# Fitting a minibinder to a halobacterial universal stress protein

How do you cover a surface that asks for several kinds of chemistry at once? Our site, on a universal stress protein from Halobacteria, mixes nonpolar leucines and prolines with charged side chains and a strand whose backbone offers hydrogen bonds. A binder has to displace water from the nonpolar parts without stranding the polar ones.

Here is the target: MSSLLDRVVIPVAGPEDAANTYESFRPRVVDPDGTVDTDVEIYVVYVVKKAGGAPDKASVVQREEHAEDAFERFEMLAGEDGLEIESEIRYGTDVADAILEYADELDASAIAFTSRGTGTWLNLITGGVRSSLLLNADRPIVVLPTDMEE

And here is our starting minibinder, 68 residues long: GLLLRIIIGKKSKVSEEEAKEVAEKYKDDIDKLLDNAGLNIPPDKRKIKPYPKPDDKNIIVVEVYKIQ

This is the structural model for those sequences.
């Protein structure tokens, strides 16, 4: 039986967002006694949005450094629980398309978002507004609450 | 309040029956997610509400609520 979280793509938008996202995700893969579900593969993605024709500027380097900071924060928190993760920077003019392409390459079982840490993504998912992410993801999109209590 | 939302896009328009089938497909996963989080919400205090998205029937929404 295919699990919803067998191979999960988790978009993050910065170190604070990565921390909030991991803390919301953590209870679903780490039991209260600290036992880790080793059947879950976690892939963290940060998308560097490229304006069409944008040059190779310091701003791209800054966004790449921001992504690495986000990955480091997620990896540190996950590592404290004994979880290994993969991380990757993706580039594109459409952030949702970049996430979908990554998920397709991985044959991911789901794409997971949090209601607090991914506020820009949440607007695409929870409103009455159509988005390419909702319509073109051939897999479940899971929105996890970011409640401060578990 | 809302505990979890699962959103699934389909290539064709979906019925309420198809949304219920998706909720049943993922019921064990939903229960595990709620139990593993240490939320300790008894089954009689949770409600699973599957429905085709009203403004886009190509989208199934499965919402899970804590009820009073």
């Amino acid at each position: 039986m295919s699990s919803l979280l067998d191979r999960v793509v988790i978009p993050v938008a910065g170190p604070e967002d990565a921390a909030n996202t991991y803390e919301s995700f953590r209870p679903r893969v780490v039991d209260p006694d600290g036992t880790v579900d080793t059947d879950v593969e976690i892939y963290v993605v940060y998308v560097v949005k490229k304006a069409g024709g944008a040059p190779d500027k310091a701003s791209v380097v800054q966004r790449e450094e921001h992504a690495e900071d986000a990955f480091e924060r997620f990896e540190m928190l996950a590592g404290e629980d004994g979880l290994e993760i993969e991380s990757e920077i993706r580039y594109g003019t459409d952030v949702a398309d970049a996430i979908l392409e990554y998920a397709d390459e991985l044959d991911a079982s789901a794409i997971a978002f949090t209601s607090r840490g991914t506020g820009t993504w949440l607007n695409l998912i929870t409103g009455g507004v159509r988005s390419s992410l909702l319509l073109n993801a051939d897999r479940p999109i899971v929105v996890l609450p970011t409640d401060m209590e578990e | 309040g809302l505990l979890l939302r699962i959103i699934i896009g389909k290539k064709s328009k979906v019925s309420e029956e198809e949304a219920k089938e998706v909720a049943e497909k993922y019921k064990d996963d939903i229960d595990k997610l709620l139990d593993n989080a240490g939320l300790n919400i008894p089954p009689d205090k949770r409600k699973i509400k599957p429905y085709p998205k009203p403004d886009d029937k190509n989208i199934i929404v499965v919402e899970v609520y804590k009820i009073q």

Every structure and binding effect you will meet is predicted by computer, and none is measured.

The binder pairs its first strand with target residues I141 to V143 and lays its helix across target L4, L5, P27 and R28. Each candidate makes one binder substitution in the parent, the best design so far, and replaces that parent only if it is predicted to do better.

## The helix, from target L4 to target P27

D29S in the binder is expected to leave affinity for the target intact. The helix aspartate rests against target L4 and hydrogen-bonds to its backbone. Serine does both and also touches target S3, so the negative charge appears dispensable. The parent stays.

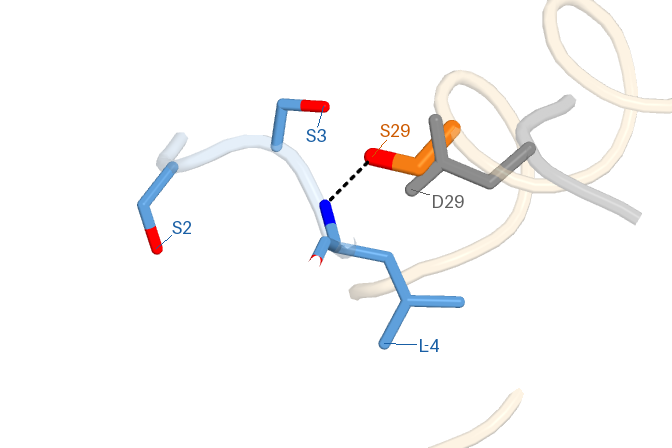
D29S beside target S2, S3 and L4, with the old side chain gray, the new one orange and target residues blue, as in all the close-ups. Here and below, any dashes link polar atoms that lie close in one sampled model; the text goes by what most predictions agree on, which may be fewer bonds.

Binding after L33F is predicted to be stronger. One turn along the helix, leucine contacts target L5 and R28; phenylalanine keeps both and reaches target P27 and L144. The broad ring probably fills this largely nonpolar patch more completely. Binder N36 also gains a hydrogen bond to the backbone of target P27, and binder L4 meets target L144. This candidate becomes the parent.

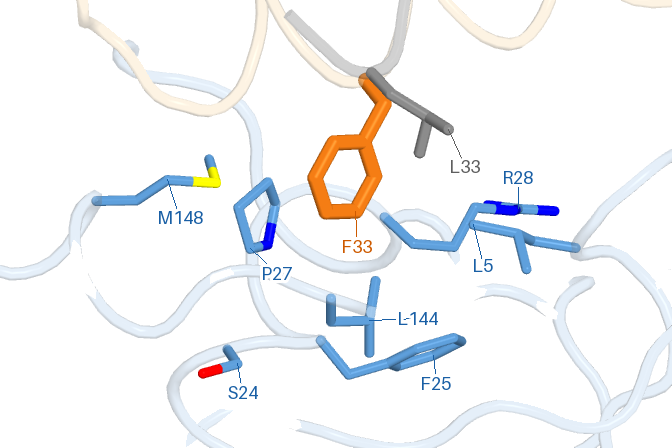
L33F among target L5, S24, F25, P27, R28, L144 and M148.

Now consider Y26A. The prediction is that it greatly reduces binding. This helix tyrosine lies against target L4 and P140, and with alanine the binder cannot be placed reliably. Presumably a methyl group leaves too much of that nonpolar surface uncovered.

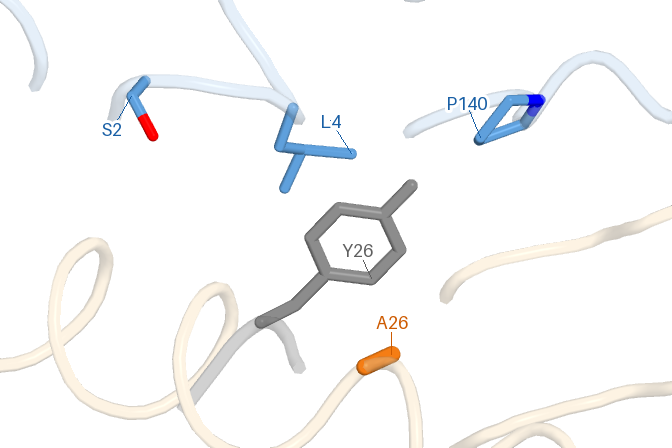
Y26A with target S2, L4 and P140.

With N36S, the modelled association seems to deteriorate. Asparagine, late in the helix, touches target P27 and D31 and hydrogen-bonds to the P27 backbone. Serine only grazes this region, and binder F33 loses P27 too. A hydroxyl on so short a side chain probably cannot reach where the amide does.

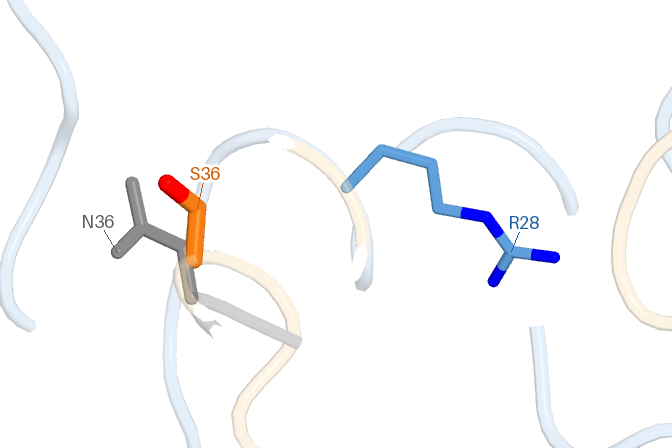
N36S near target R28, with the old binder laid onto the new pose.

## The paired strand and the neighboring helix

I6F in the binder is expected to lower affinity sharply. Isoleucine sits in the paired strand and leans on target L4. Phenylalanine yields no dependable bound arrangement, so we have no new contacts to read. The ring may be too bulky here, and we also give up a branched residue that favors strands.

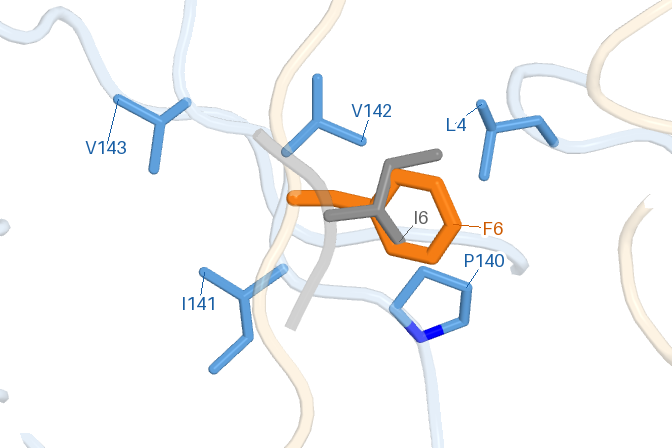
I6F with target L4, P140, I141, V142 and V143.

Binding after D29R is computed to be weaker. Arginine spreads over target S2, S3 and L4 but lacks the hydrogen bond to L4. The binder shifts, making new contacts elsewhere while binder Y26 leaves target L4 and binder F33 leaves target P27. Given that serine is tolerated, arginine's size or positive charge is the likely trouble.

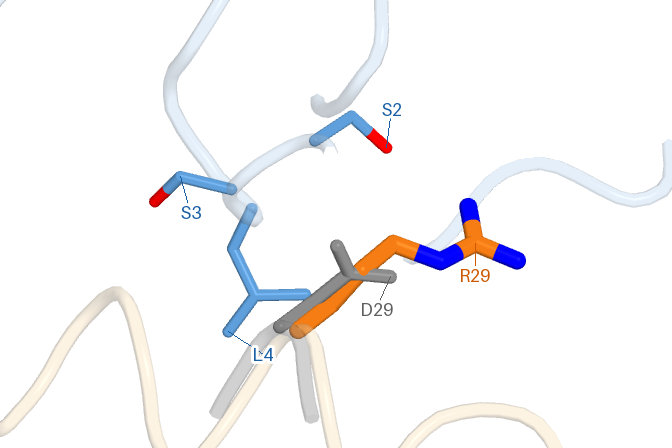
D29R beside target S2, S3 and L4, with the old binder laid onto the new pose.

Take L3H, which is predicted to reduce binding. Near the start of the strand, leucine just brushes target P145 and M148, and histidine just brushes target R28 and P145. The larger changes lie nearby: binder L4, R5 and F33 lose packing against target L144, V143 and P27, respectively. Perhaps leucine helps seat its neighbors in a way a ring cannot.

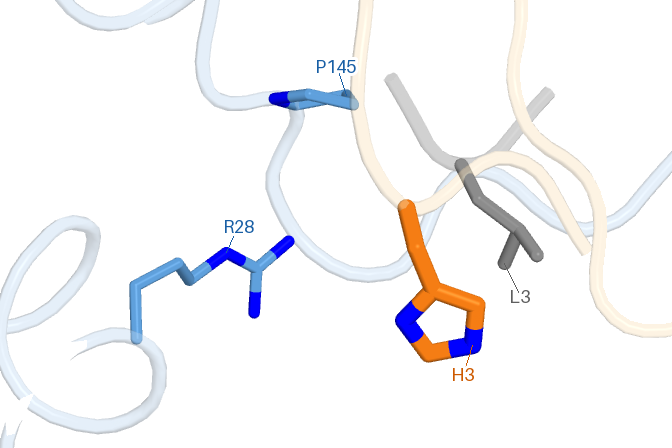
L3H near target R28 and P145.

With N36L, the association seems to weaken in the model. Leucine is close to asparagine in size and contacts target R28 and D31, but its side chain cannot hydrogen-bond. Both it and binder F33 are now off target P27. A new salt bridge from binder K10 to target D138 apparently does not compensate.

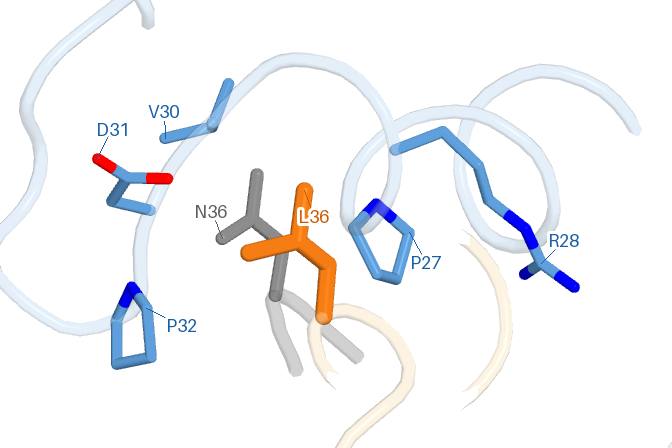
N36L with target P27, R28, V30, D31 and P32.

Y26K in the binder is expected to lower affinity greatly. As with alanine, no convincing complex emerges. Lysine has length, but it offers target L4 and P140 a flexible, charged chain in place of a flat ring. Together, the two variants suggest a need for broad nonpolar coverage.

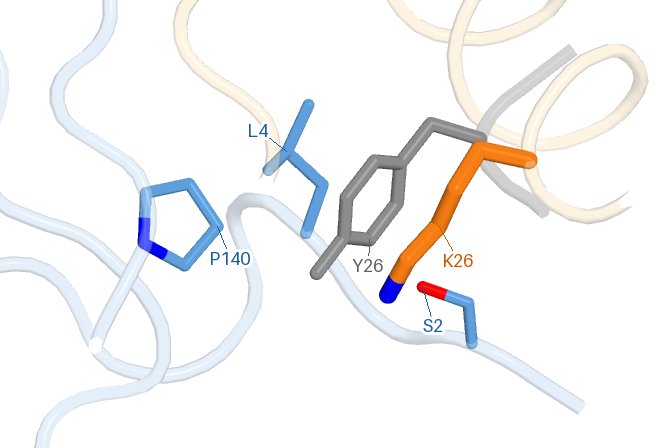
Y26K with target S2, L4 and P140, the variant laid onto the parent's pose.

Binding after I7K is predicted to be much weaker. Yet lysine keeps this strand position's backbone hydrogen bond to target I141 and its contact with target L134; only the contact between binder L4 and target L144 disappears. That hardly explains so large an effect. One possibility is the cost of putting a charge in nonpolar surroundings.

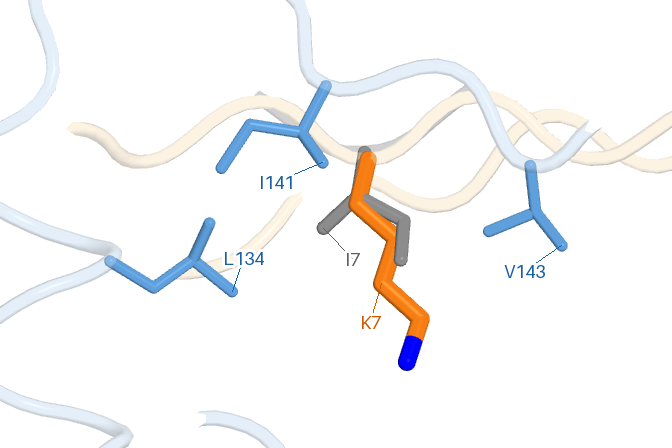
I7K with target L134, I141 and V143.

## Along the helix and into the loop

Now look at D29Y. The prediction is a large loss of binding. Tyrosine touches target S3, L4 and L5, but the hydrogen bond to L4 goes, and binder F33 loses target P27 and L144. As with arginine, a large side chain here seems to unseat the helix.

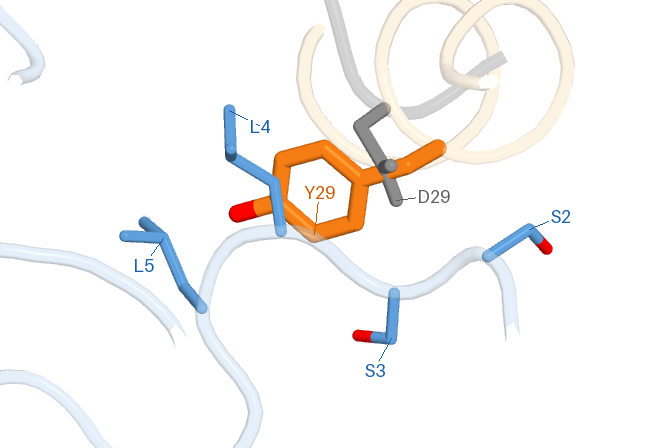
D29Y beside target S2, S3, L4 and L5.

With K25T, the predicted association seems to hold. Lysine and threonine both barely reach target S2, so this helix position probably contributes little either way. We keep the parent.

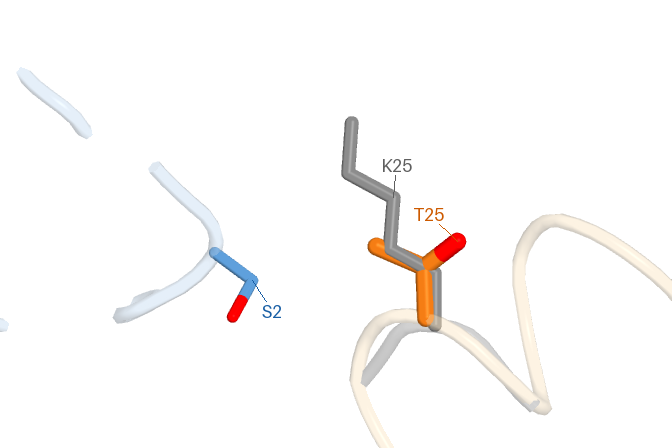
K25T near target S2.

D35K in the binder is expected to lower affinity. Aspartate only skims target P32, and lysine makes no lasting contact. Even so, the binder moves, gaining some strand contacts and losing others, to target L4, V143 and L144. Reversing the charge may disturb the helix or its approach, but the local contacts do not tell us why.

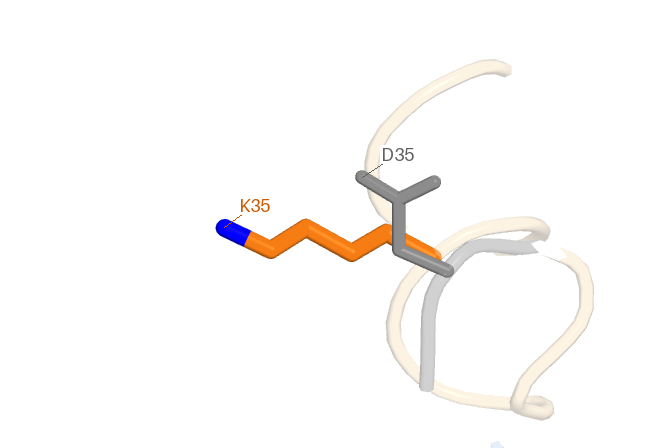
D35K, with no target residue close enough to be drawn.

Binding after A37E is computed to be about the same. At the end of the helix, alanine rests on target P27, whereas glutamate just brushes target P32. Binder D29 loses its hydrogen bond to target L4, while binder K10 gains a salt bridge to target D138. The gains and losses may cancel, and the parent stays.

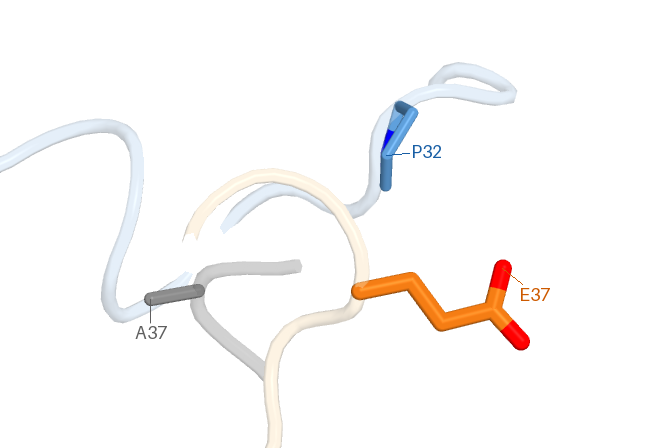
A37E near target P32, with the old binder laid onto the new pose.

Consider L39V, which is predicted to make little difference to binding. In the loop after the helix, leucine touches target M148, and the shorter valine has no consistent partner. That contact appears to be worth little, and we leave the parent as it is.

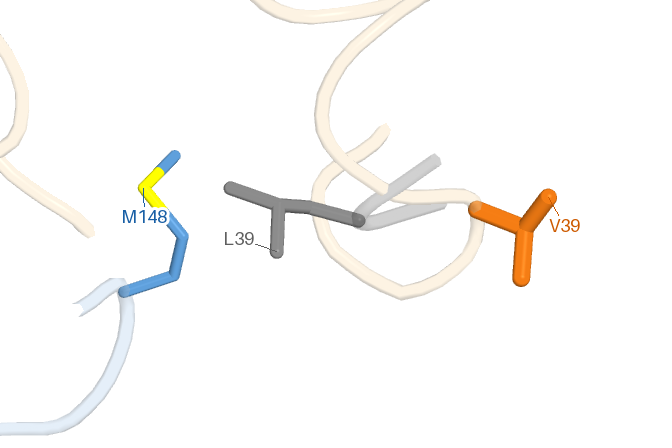
L39V near target M148.

With N36M, the modelled association seems to deteriorate. Methionine reaches target R28, V29 and D31, but the binder shifts and binder F33 leaves target P27. Serine, leucine and methionine all lose the hydrogen bond to the P27 backbone, which suggests that asparagine's amide helps position the helix.

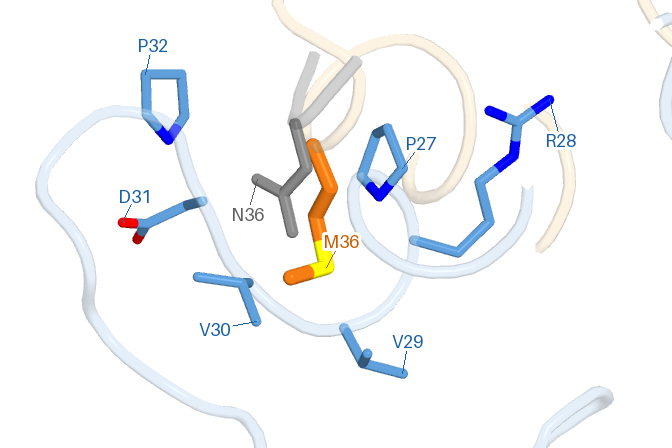
N36M with target P27, R28, V29, V30, D31 and P32.

## The start of the strand and the flank of the helix

L4M in the binder is expected to raise affinity for the target. This strand leucine contacts target V142 and L144. Methionine keeps only L144, and binder I59 loses target L134, so the contacts do not account for the gain. A flexible, unbranched chain may settle here with less strain. This candidate, carrying L33F and L4M, becomes the parent.

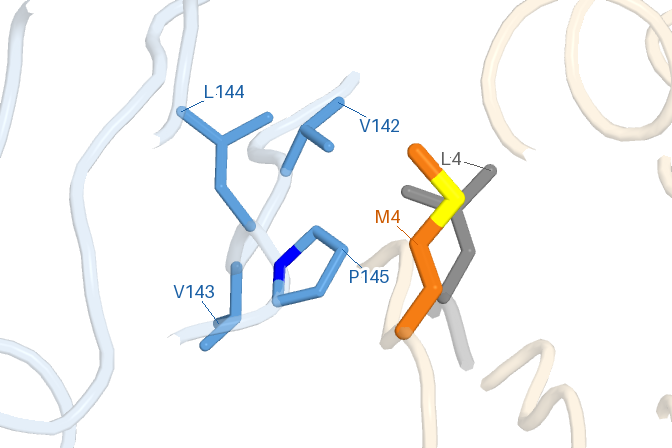
L4M with target V142, V143, L144 and P145.

Binding after L3F is predicted to be weaker. Where leucine grazes target P145, phenylalanine lies against target R28, and a hydrogen bond involving the backbone forms between them. But binder F33 loses target P27 and L144, and binder N36 loses its hydrogen bond to P27. As with histidine, a ring here seems to cost the helix its fit.

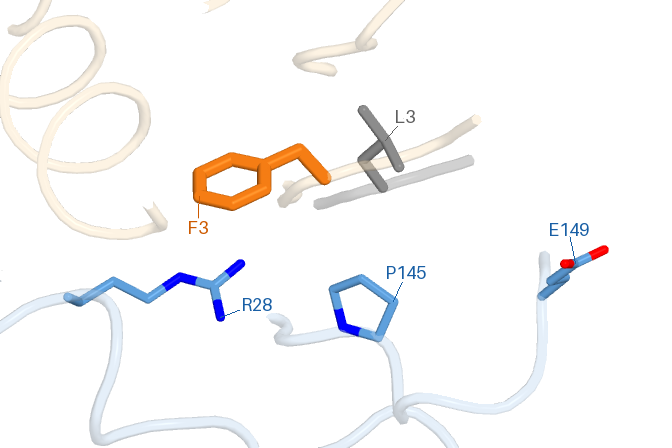
L3F with target R28, P145 and E149.

Now take K32R. The prediction is that it enhances binding. Although this helix lysine forms a salt bridge with target D37 in the starting design, it has no stable target contact in the parent, and neither does arginine. The contacts therefore leave the gain unexplained; arginine may steady the helix or interact fleetingly with nearby acidic groups. This candidate becomes the parent.

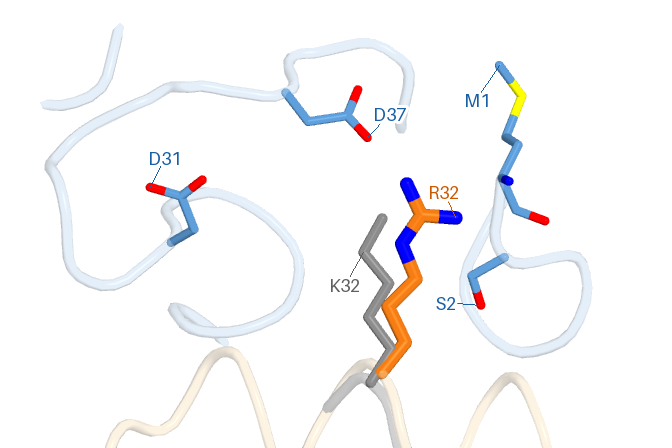
K32R with target M1, S2, D31 and D37.

## What this target wants

The best design overall carries L4M, K32R and L33F. It is predicted to bind far better than the start, with a confidently modelled interface.

Its sequence is: GLLMRIIIGKKSKVSEEEAKEVAEKYKDDIDRFLDNAGLNIPPDKRKIKPYPKPDDKNIIVVEVYKIQ

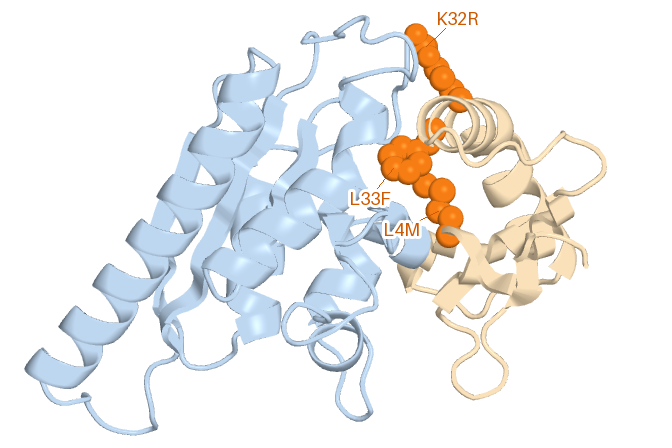
The whole final complex, with the target pale blue, the binder pale orange and the side chains that differ from the start as orange spheres.

So what do the predictions favor? They favor a paired strand, with the backbones of binder R5 and I7 bonded to target V143 and I141. That strand prefers nonpolar side chains without rings: leucine at 3, methionine at 4, and isoleucine at 6 and 7.

On the helix, they favor two aromatic anchors: binder Y26 on target L4 and P140, and binder F33 among target L5, P27, R28, L144, P145 and M148. Position 36 prefers asparagine, bonded to the backbone of target P27. Position 29 takes a small polar residue, aspartate or serine, although its hydrogen bond is absent from the final model. Arginine is preferred to lysine at 32, while 25, 37 and 39 tolerate the substitutions tried. At the rim, binder K10 and D56 form salt bridges with target D138 and R130, whose worth remains untested.

The predictions argue against rings at binder positions 3 and 6, lysine at 7, 26 or 35, bulk at 29, and giving up the ring at 26 or the amide at 36. Be especially wary of a new contact that comes at the expense of binder F33's hold on target P27.